Designing a minibinder against SixA

The target is the phosphohistidine phosphatase SixA from Planctomycetota.

Target sequence: MKLYIARHAWAGSYGDPAWPDDSERPLEPGGAERYAKLVARLAERGMAPERVASSPLVRCVQTAEVLADQTQHRPEIERLDALAPGVELDSLLEWTGRSQADAAWVGHNPDVEHLVALLIGQSGAVRFAKGAIASLLFEGPVRPGAGVLQWHVTAKVLGV

Starting binder: MKTIYLVVTINGLIFMDLAVFEPDEEAYEIIKKQLERAKKAGIDTSDAKITEEVVENDSDLDDN

In silico complex, binder last:
């Protein structure tokens, strides 16, 4: 199976007084459209998750909605507290293991960098800029050390 | 502050970008190991290219 790990797209400035509750801080104007261009490019290369889990924070949910909408299966988003900052790994792996279908996780840095490091058994291998997506391959269950890097992208690398 | 990345690309996408203090033999062995794992998993690694990128400040990594 393929597992896609995504960091939320471009959010408004941290500390903006319009969003005193940081969990509600949304994507910045134009951020969703920019992310849609990135996702569309990856969908042309075969990115097609059938299941999408997202941190419940608004910027992650908005990112996940664009991801799902721009990919073939247009899966419904599942909000998982396990993907909120500080990741609950056992719960995240349990959710992932309920199916062998291709899946995506939408979360936060540094959590997504740590998750890739844990899954492939190598730290420092993937930079997670805002909106970045990594693709991992698994022959068996999604578990630490079992993941194989396929690719990752940023908007900058794709010229978006 | 400067960060050095060894950027590995395959078919126009980044395969990995390894953060290093310097691009020494250990860094290249890490890349080789990951490429071998990818090849065993059926990824065509024949077009893999390695370039070096120096980044002084990366504002894209500033928030959660």
């Amino acid at each position: 199976m393929k597992l896609y790990i995504a960091r939320h797209a471009w959010a408004g400035s941290y500390g903006d007084p319009a969003w005193p509750d940081d969990s509600e801080r949304p994507l910045e104007p134009g951020g969703a459209e920019r992310y849609a261009k990135l996702v569309a490019r990856l969908a042309e290369r075969g990115m097609a998750p059938e299941r999408v889990a997202s941190s419940p924070l608004v910027r992650c949910v908005q990112t996940a909605e664009v991801l799902a909408d721009q990919t073939q299966h247009r899966p419904e988003i599942e909000r998982l507290d396990a993907l909120a900052p500080g990741v609950e790994l056992d719960s995240l792996l349990e959710w992932t293991g309920r199916s062998q279908a291709d899946a995506a996780w939408v979360g936060h840095n540094p959590d997504v960098e740590h998750l890739v490091a844990l899954l492939i058994g190598q730290s420092g291998a993937v930079r997670f800029a805002k909106g970045a997506i990594a693709s991992l391959l698994f022959e068996g269950p999604v578990r630490p050390g079992a993941g194989v890097l396929q690719w990752h992208v940023t908007a900058k690398v794709l010229g978006v | 502050m400067k960060t050095i990345y060894l950027v590995v690309t395959i078919n126009g996408l980044i395969f990995m970008d390894l953060a290093v203090f310097e691009p020494d033999e250990e860094a290249y062995e890490i890349i080789k190991k990951q490429l071998e794992r990818a090849k065993k998993a059926g990824i065509d690694t024949s077009d893999a290219k390695i370039t070096e990128e120096v980044v002084e400040n990366d504002s894209d990594l500033d928030d959660n």

Every structure and binding effect described here is computed, not measured.

The first design, I14E+F15Y in the binder's second strand, is expected to be a much weaker binder than the start. Glu14 keeps the isoleucine's contacts with target His152 and Val157 and adds a salt bridge to target Arg127, while Tyr15 adds a hydrogen bond to the backbone of target Leu149. Binder Asp17 and Ala19 each lose a hydrogen bond, however, and a charge may sit poorly against valine. The start remains the incumbent.

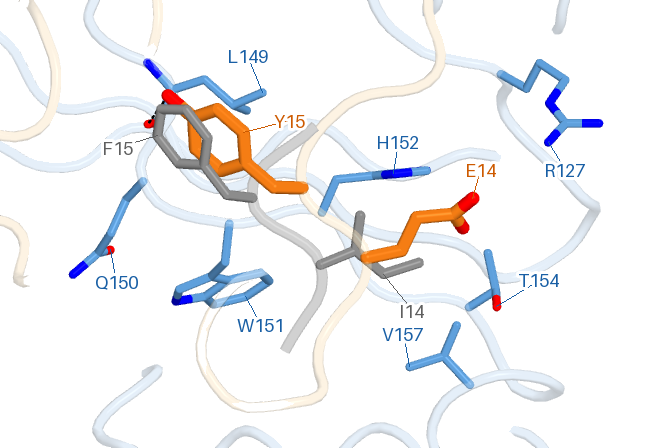
I14E+F15Y near target Arg127, Leu149, His152 and Val157, with old side chains gray, new ones orange and target residues blue. Each close-up shows one of several predicted models, with close polar atoms joined by dashes; the description keeps to bonds found in a majority of the models.

A38I+D63E gives a large predicted loss. Helix position 38 only grazes the target with either side chain. In the binder's tail, the longer Glu63 lacks the salt bridge that Asp63 makes with target Lys130. The pose also shifts, and neither substitution can be blamed alone.

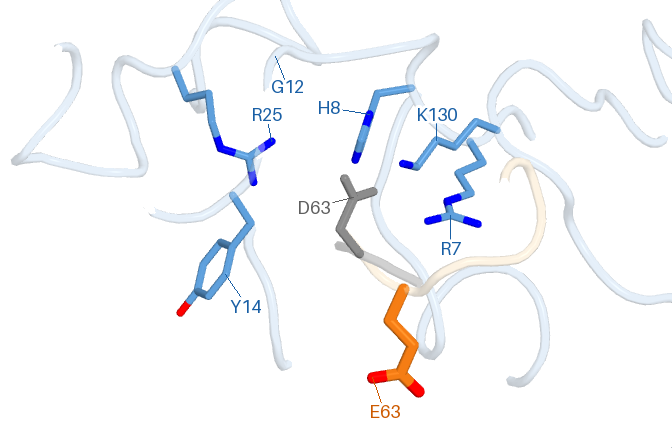
D63E with target Arg7, His8 and Lys130.

F21E, in a binder loop, is expected to help, and becomes the incumbent. Neither side chain has a lasting contact with the target, so there is no local explanation. Elsewhere, binder Tyr5 moves from target Arg127 to Thr154 and Val157, and binder Val7 also meets that valine. Binder Ile14 loses its backbone pairing with target His152.

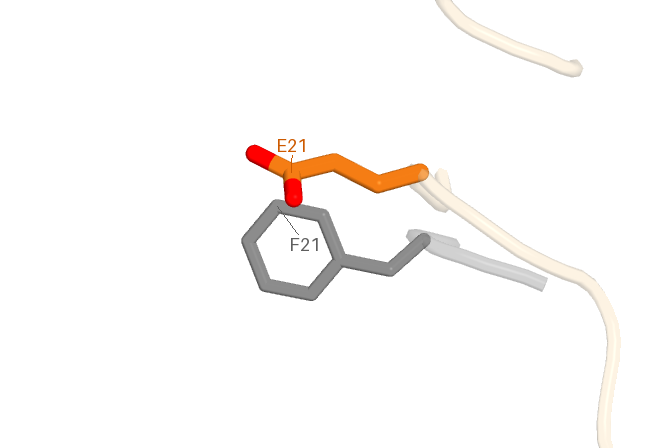
F21E, with the old binder laid onto the new pose and no target residue close enough to draw.

With R37K+E53L, the design is more likely to bind, by the model, and both substitutions carry forward. In the helix, Lys37 preserves the arginine's hydrogen bond to the backbone of target Ile120. In the third strand, Leu53 rests against target Val157, which the glutamate only brushes. Better nonpolar cover for this valine is a plausible reason, though neither change is tested alone.

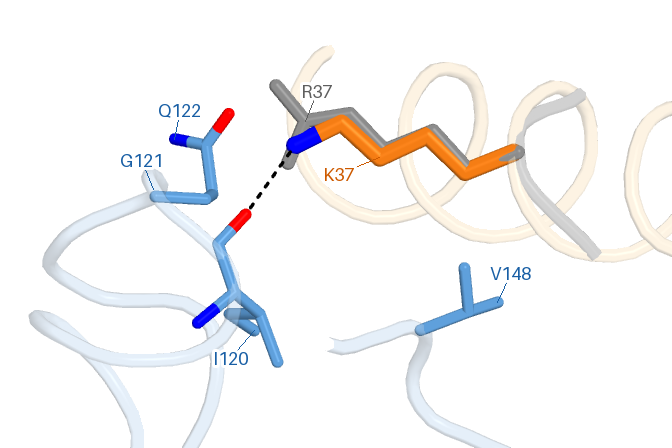
R37K with target Ile120, Gln122 and Val148.

L13E leaves predicted binding about the same and is not kept. This second-strand position goes from skimming target Arg45 to forming a salt bridge with it. The pairing may only repay the cost of taking water away from the charges.

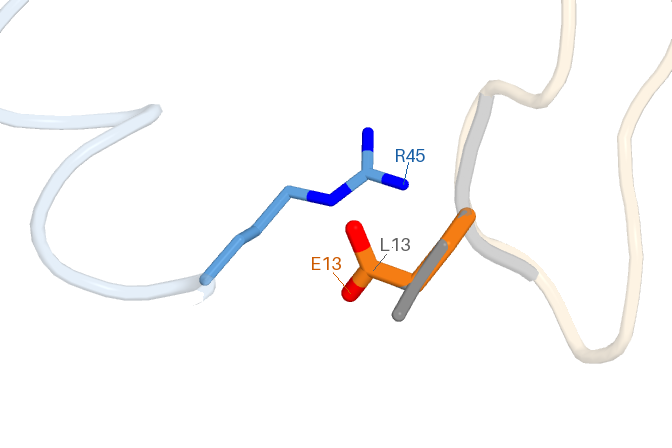
L13E beside target Arg45.

For L13D+I30N, the prediction is essentially unchanged, and the incumbent stays. Asp13, like leucine, hardly reaches target Arg45. In the helix, Ile30 lies against target Gly124 and Ala125, whereas Asn30 hydrogen bonds to their backbones and to target Gln122. Polar contacts seem able to stand in for packing here.

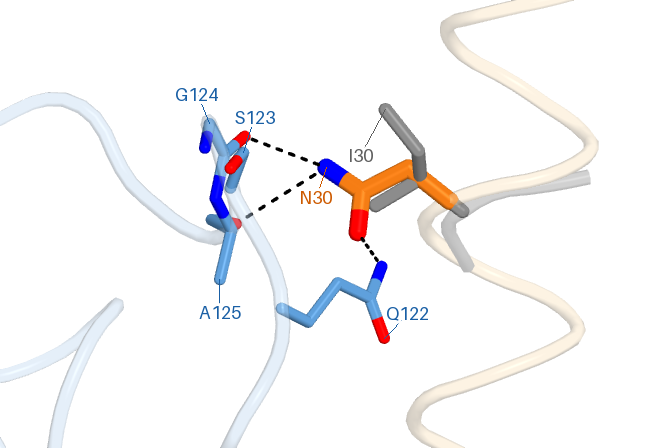
I30N with target Gln122, Gly124 and Ala125.

D62E+N64L, in the tail, is predicted to destabilize the complex greatly. Position 62 loses its backbone hydrogen bond to target Arg7, and Leu64 gives up the asparagine's contact with target Tyr14. Farther away, binder Tyr5 leaves target Thr154 and Val157.

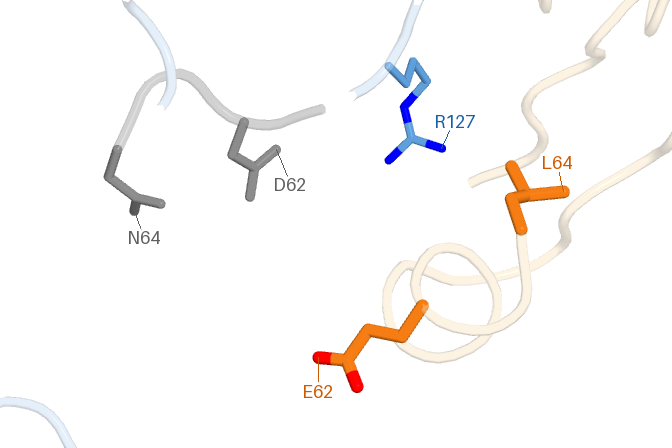
D62E+N64L with target Arg127, the old binder laid onto the new pose.

D62E alone is predicted to be neutral and is not adopted. The hydrogen bond to target Arg7 survives, as suits a contact made through the binder's backbone. This points to N64L, alone or in combination, as the source of the preceding loss.

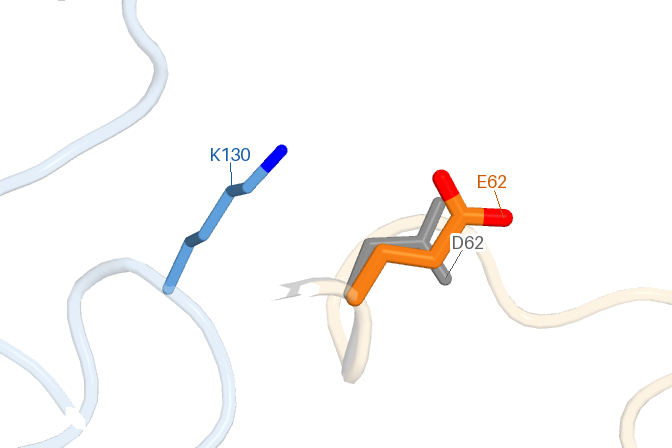
D62E near target Lys130.

D58P+D60E is expected to hurt badly. In the incumbent's tail, Asp58 and Asp60 both form salt bridges with target Lys156. Asp60 also pairs with target Arg34 and hydrogen bonds to target Trp10 and the backbone of target Lys130. Neither replacement holds a stable contact. Proline removes a charge and restricts the backbone, while glutamate may be too long for this site.

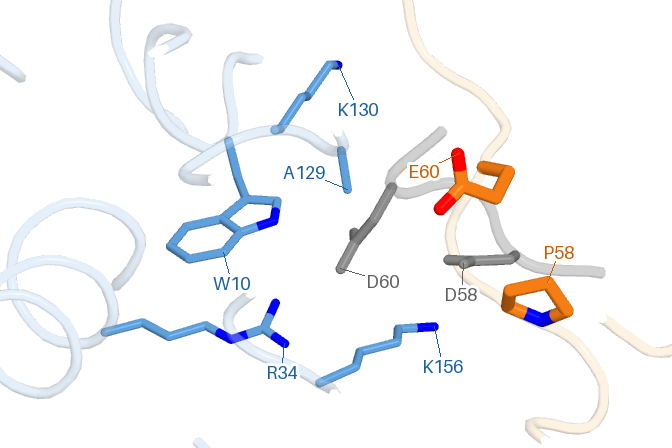
D58P+D60E with target Trp10, Arg34, Lys130 and Lys156.

Y5R+A38L makes the design far less likely to bind, by the model. In the first strand, the tyrosine's packing against target Thr154 and Val157 is gone, and Arg5 sits near target Arg127, where like charges probably repel. Leu38 gains contact with target Val148, but this does not rescue the pair.

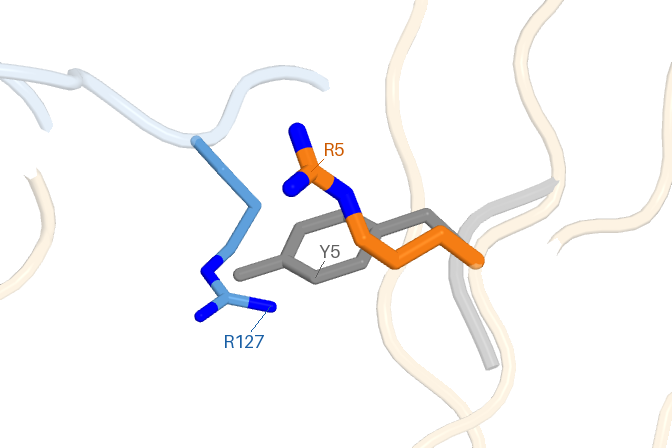
Y5R near target Arg127, the old binder superimposed on the new pose.

I14M+D60N brings a large predicted loss. Ile14 nestles among target Val153, Val157 and Leu158, whereas Met14, in a shifted pose, lies against target His152 and Val157. The uncharged Asn60 loses the aspartate's whole network, including the salt bridges to target Arg34 and Lys156. Either change could be responsible.

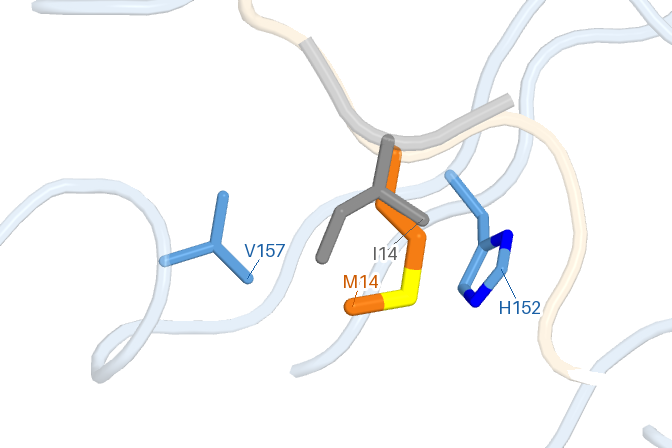
I14M with target His152 and Val157, the old binder laid onto the new pose.

The V7S+A19Y design is expected to be a far weaker binder. In the first strand, small, polar Ser7 drops the valine's contact with target Val157. In the loop, Ala19 fits against target Arg127, but bulky Tyr19 merely brushes target Gly124.

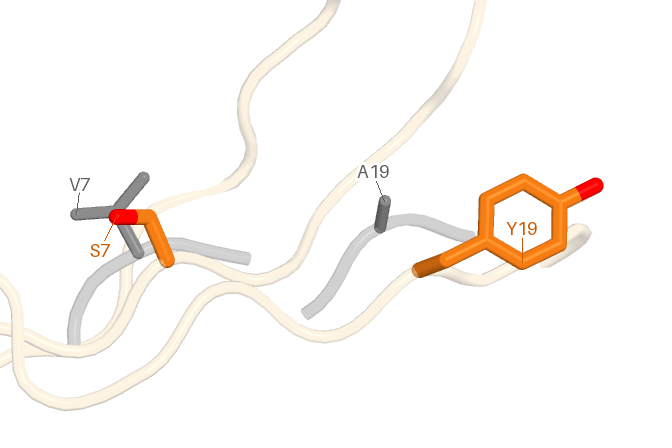
V7S+A19Y, with the old binder overlaid on the new pose and no target residue close enough to draw.

A19E by itself is predicted to destabilize the complex strongly. Glu19 forms no salt bridge with target Arg127, and trades the alanine's packing there for a backbone hydrogen bond with target Gly124. Binder Tyr5 again leaves target Thr154 and Val157. Both replacements at position 19 suggest that this pose needs a small residue there.

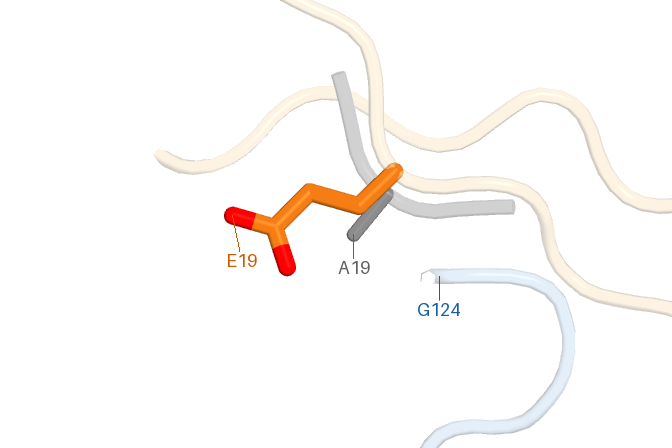
A19E near target Gly124, the old binder laid onto the new pose.

D17T+L53I is expected to hurt considerably. Loop residue Thr17 still touches target His152 and Val157 but lacks the aspartate's hydrogen bonds to target Thr154. Ile53, branched closer to the backbone than leucine, loses contact with target Val157. Side-chain reach may matter at both positions.

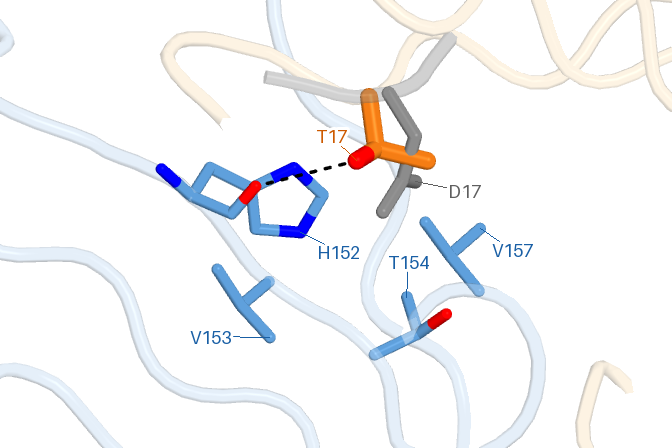
D17T with target His152, Thr154 and Val157.

L13E+L18P yields a predicted gain and becomes the incumbent. Glu13 lies along target Arg45 and forms a salt bridge with it. In the loop, Pro18 touches target Ala125 less than leucine does, but binder Met16 now packs there. Binder Asp17 gains contact with target Val153, while binder Asp60 loses its bridge to target Arg34. Since L13E alone is neutral, proline appears to make the difference, perhaps by stiffening the loop and possibly with help from Glu13.

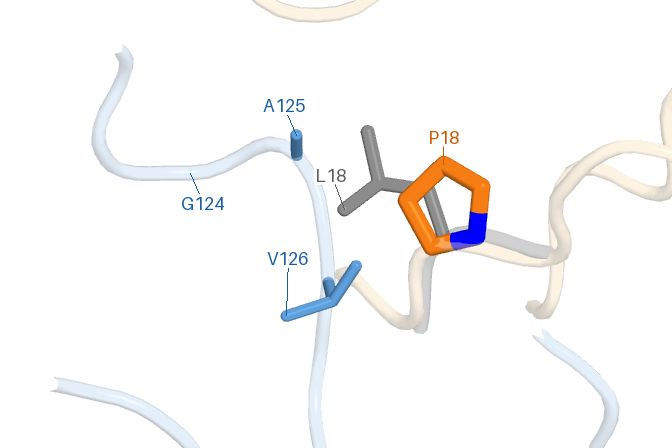
L18P with target Gly124, Ala125 and Val126.

K33H+S59V has little predicted effect and is not retained. Before and after, helix position 33 only grazes target Gln122, as tail position 59 does target Lys130, so there is probably little to gain or lose.

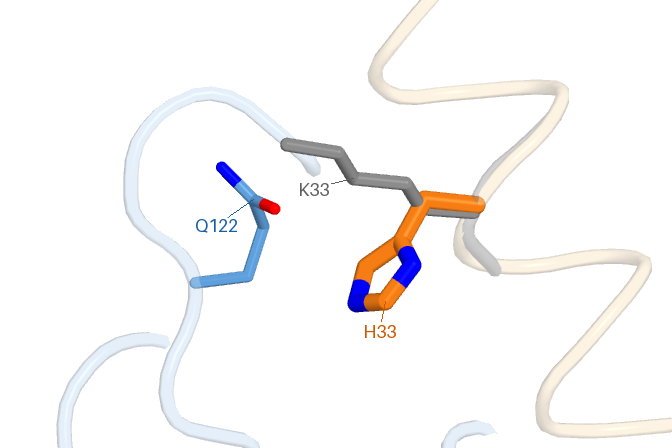
K33H near target Gln122.

M16F, in the second strand, makes binding much less likely, by the model. Phe16 keeps the methionine's contacts with target Ala125 and Leu149 and adds target His152. However, binder Phe15 comes away from target Leu149, and binder Ala19 loses its backbone hydrogen bond to target Arg127. The rigid ring may displace neighbors that flexible methionine accommodates.

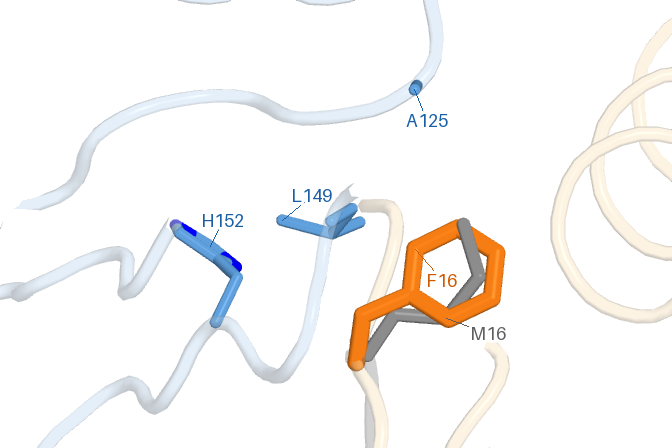
M16F with target Ala125, Leu149 and His152.

Y5N+K37I produces a large predicted loss. Asn5 scarcely reaches target Val157, where the tyrosine covers both it and target Thr154. Ile37 touches target Val148, but its side chain cannot donate the lysine's hydrogen bond to the backbone of target Ile120. Both changes may contribute.

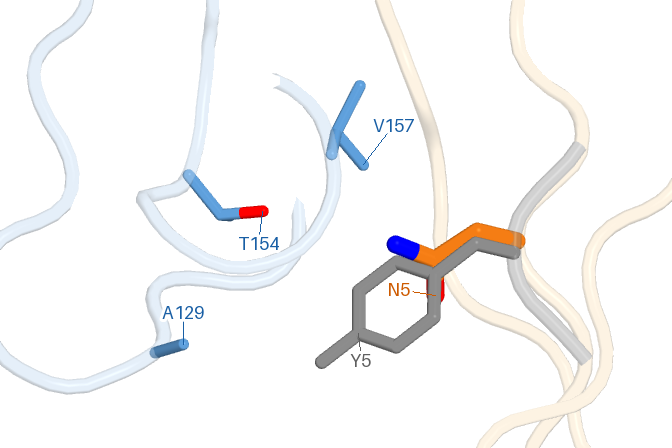
Y5N with target Ala129, Thr154 and Val157.

The best design carries L13E+L18P+F21E+R37K+E53L. It is expected to be a much stronger binder than the start, and its interface is predicted with confidence.

Final binder: MKTIYLVVTINGEIFMDPAVEEPDEEAYEIIKKQLEKAKKAGIDTSDAKITELVVENDSDLDDN

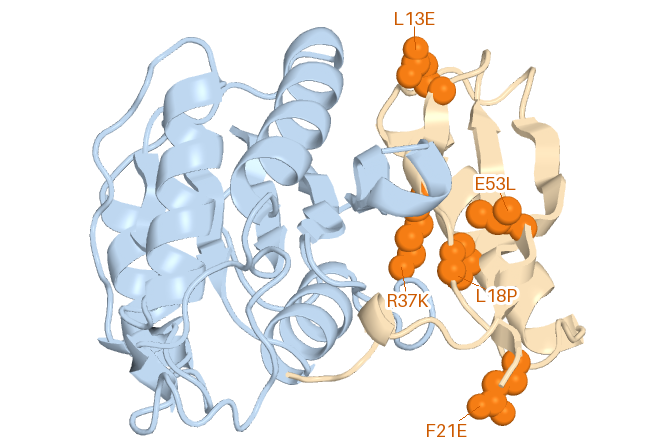
The final complex, with the target pale blue, the binder pale orange and side chains that differ from the start as orange spheres.

The predictions favor a binder that surrounds target Val157 with aromatic and nonpolar side chains, here Tyr5, Val7, Ile14 and Leu53. They also favor flexible Met16 against target Ala125 and Leu149, Asp17 hydrogen bonding to target His152 and Thr154, and small Ala19 against target Arg127. Binder position 37 appears to need a hydrogen bond donor for the backbone of target Ile120. The preferred tail has short acidic side chains, Asp58 and Asp60, facing target Lys156, and polar Asn64 by target Tyr14. Binder Pro18 is favored in company with Glu13, which pairs with target Arg45, and binder Glu21 is favored without any lasting contact.

The clearest things to avoid in the binder are phenylalanine at 16 and glutamate at 19. Paired substitutions argue, less directly, against small polar or charged replacements at 5, 7 and 14, lengthening or neutralizing Asp60, and leucine at 64. In these predictions, a new contact seldom pays if the packing around target Val157 or the hold of the tail is lost with it.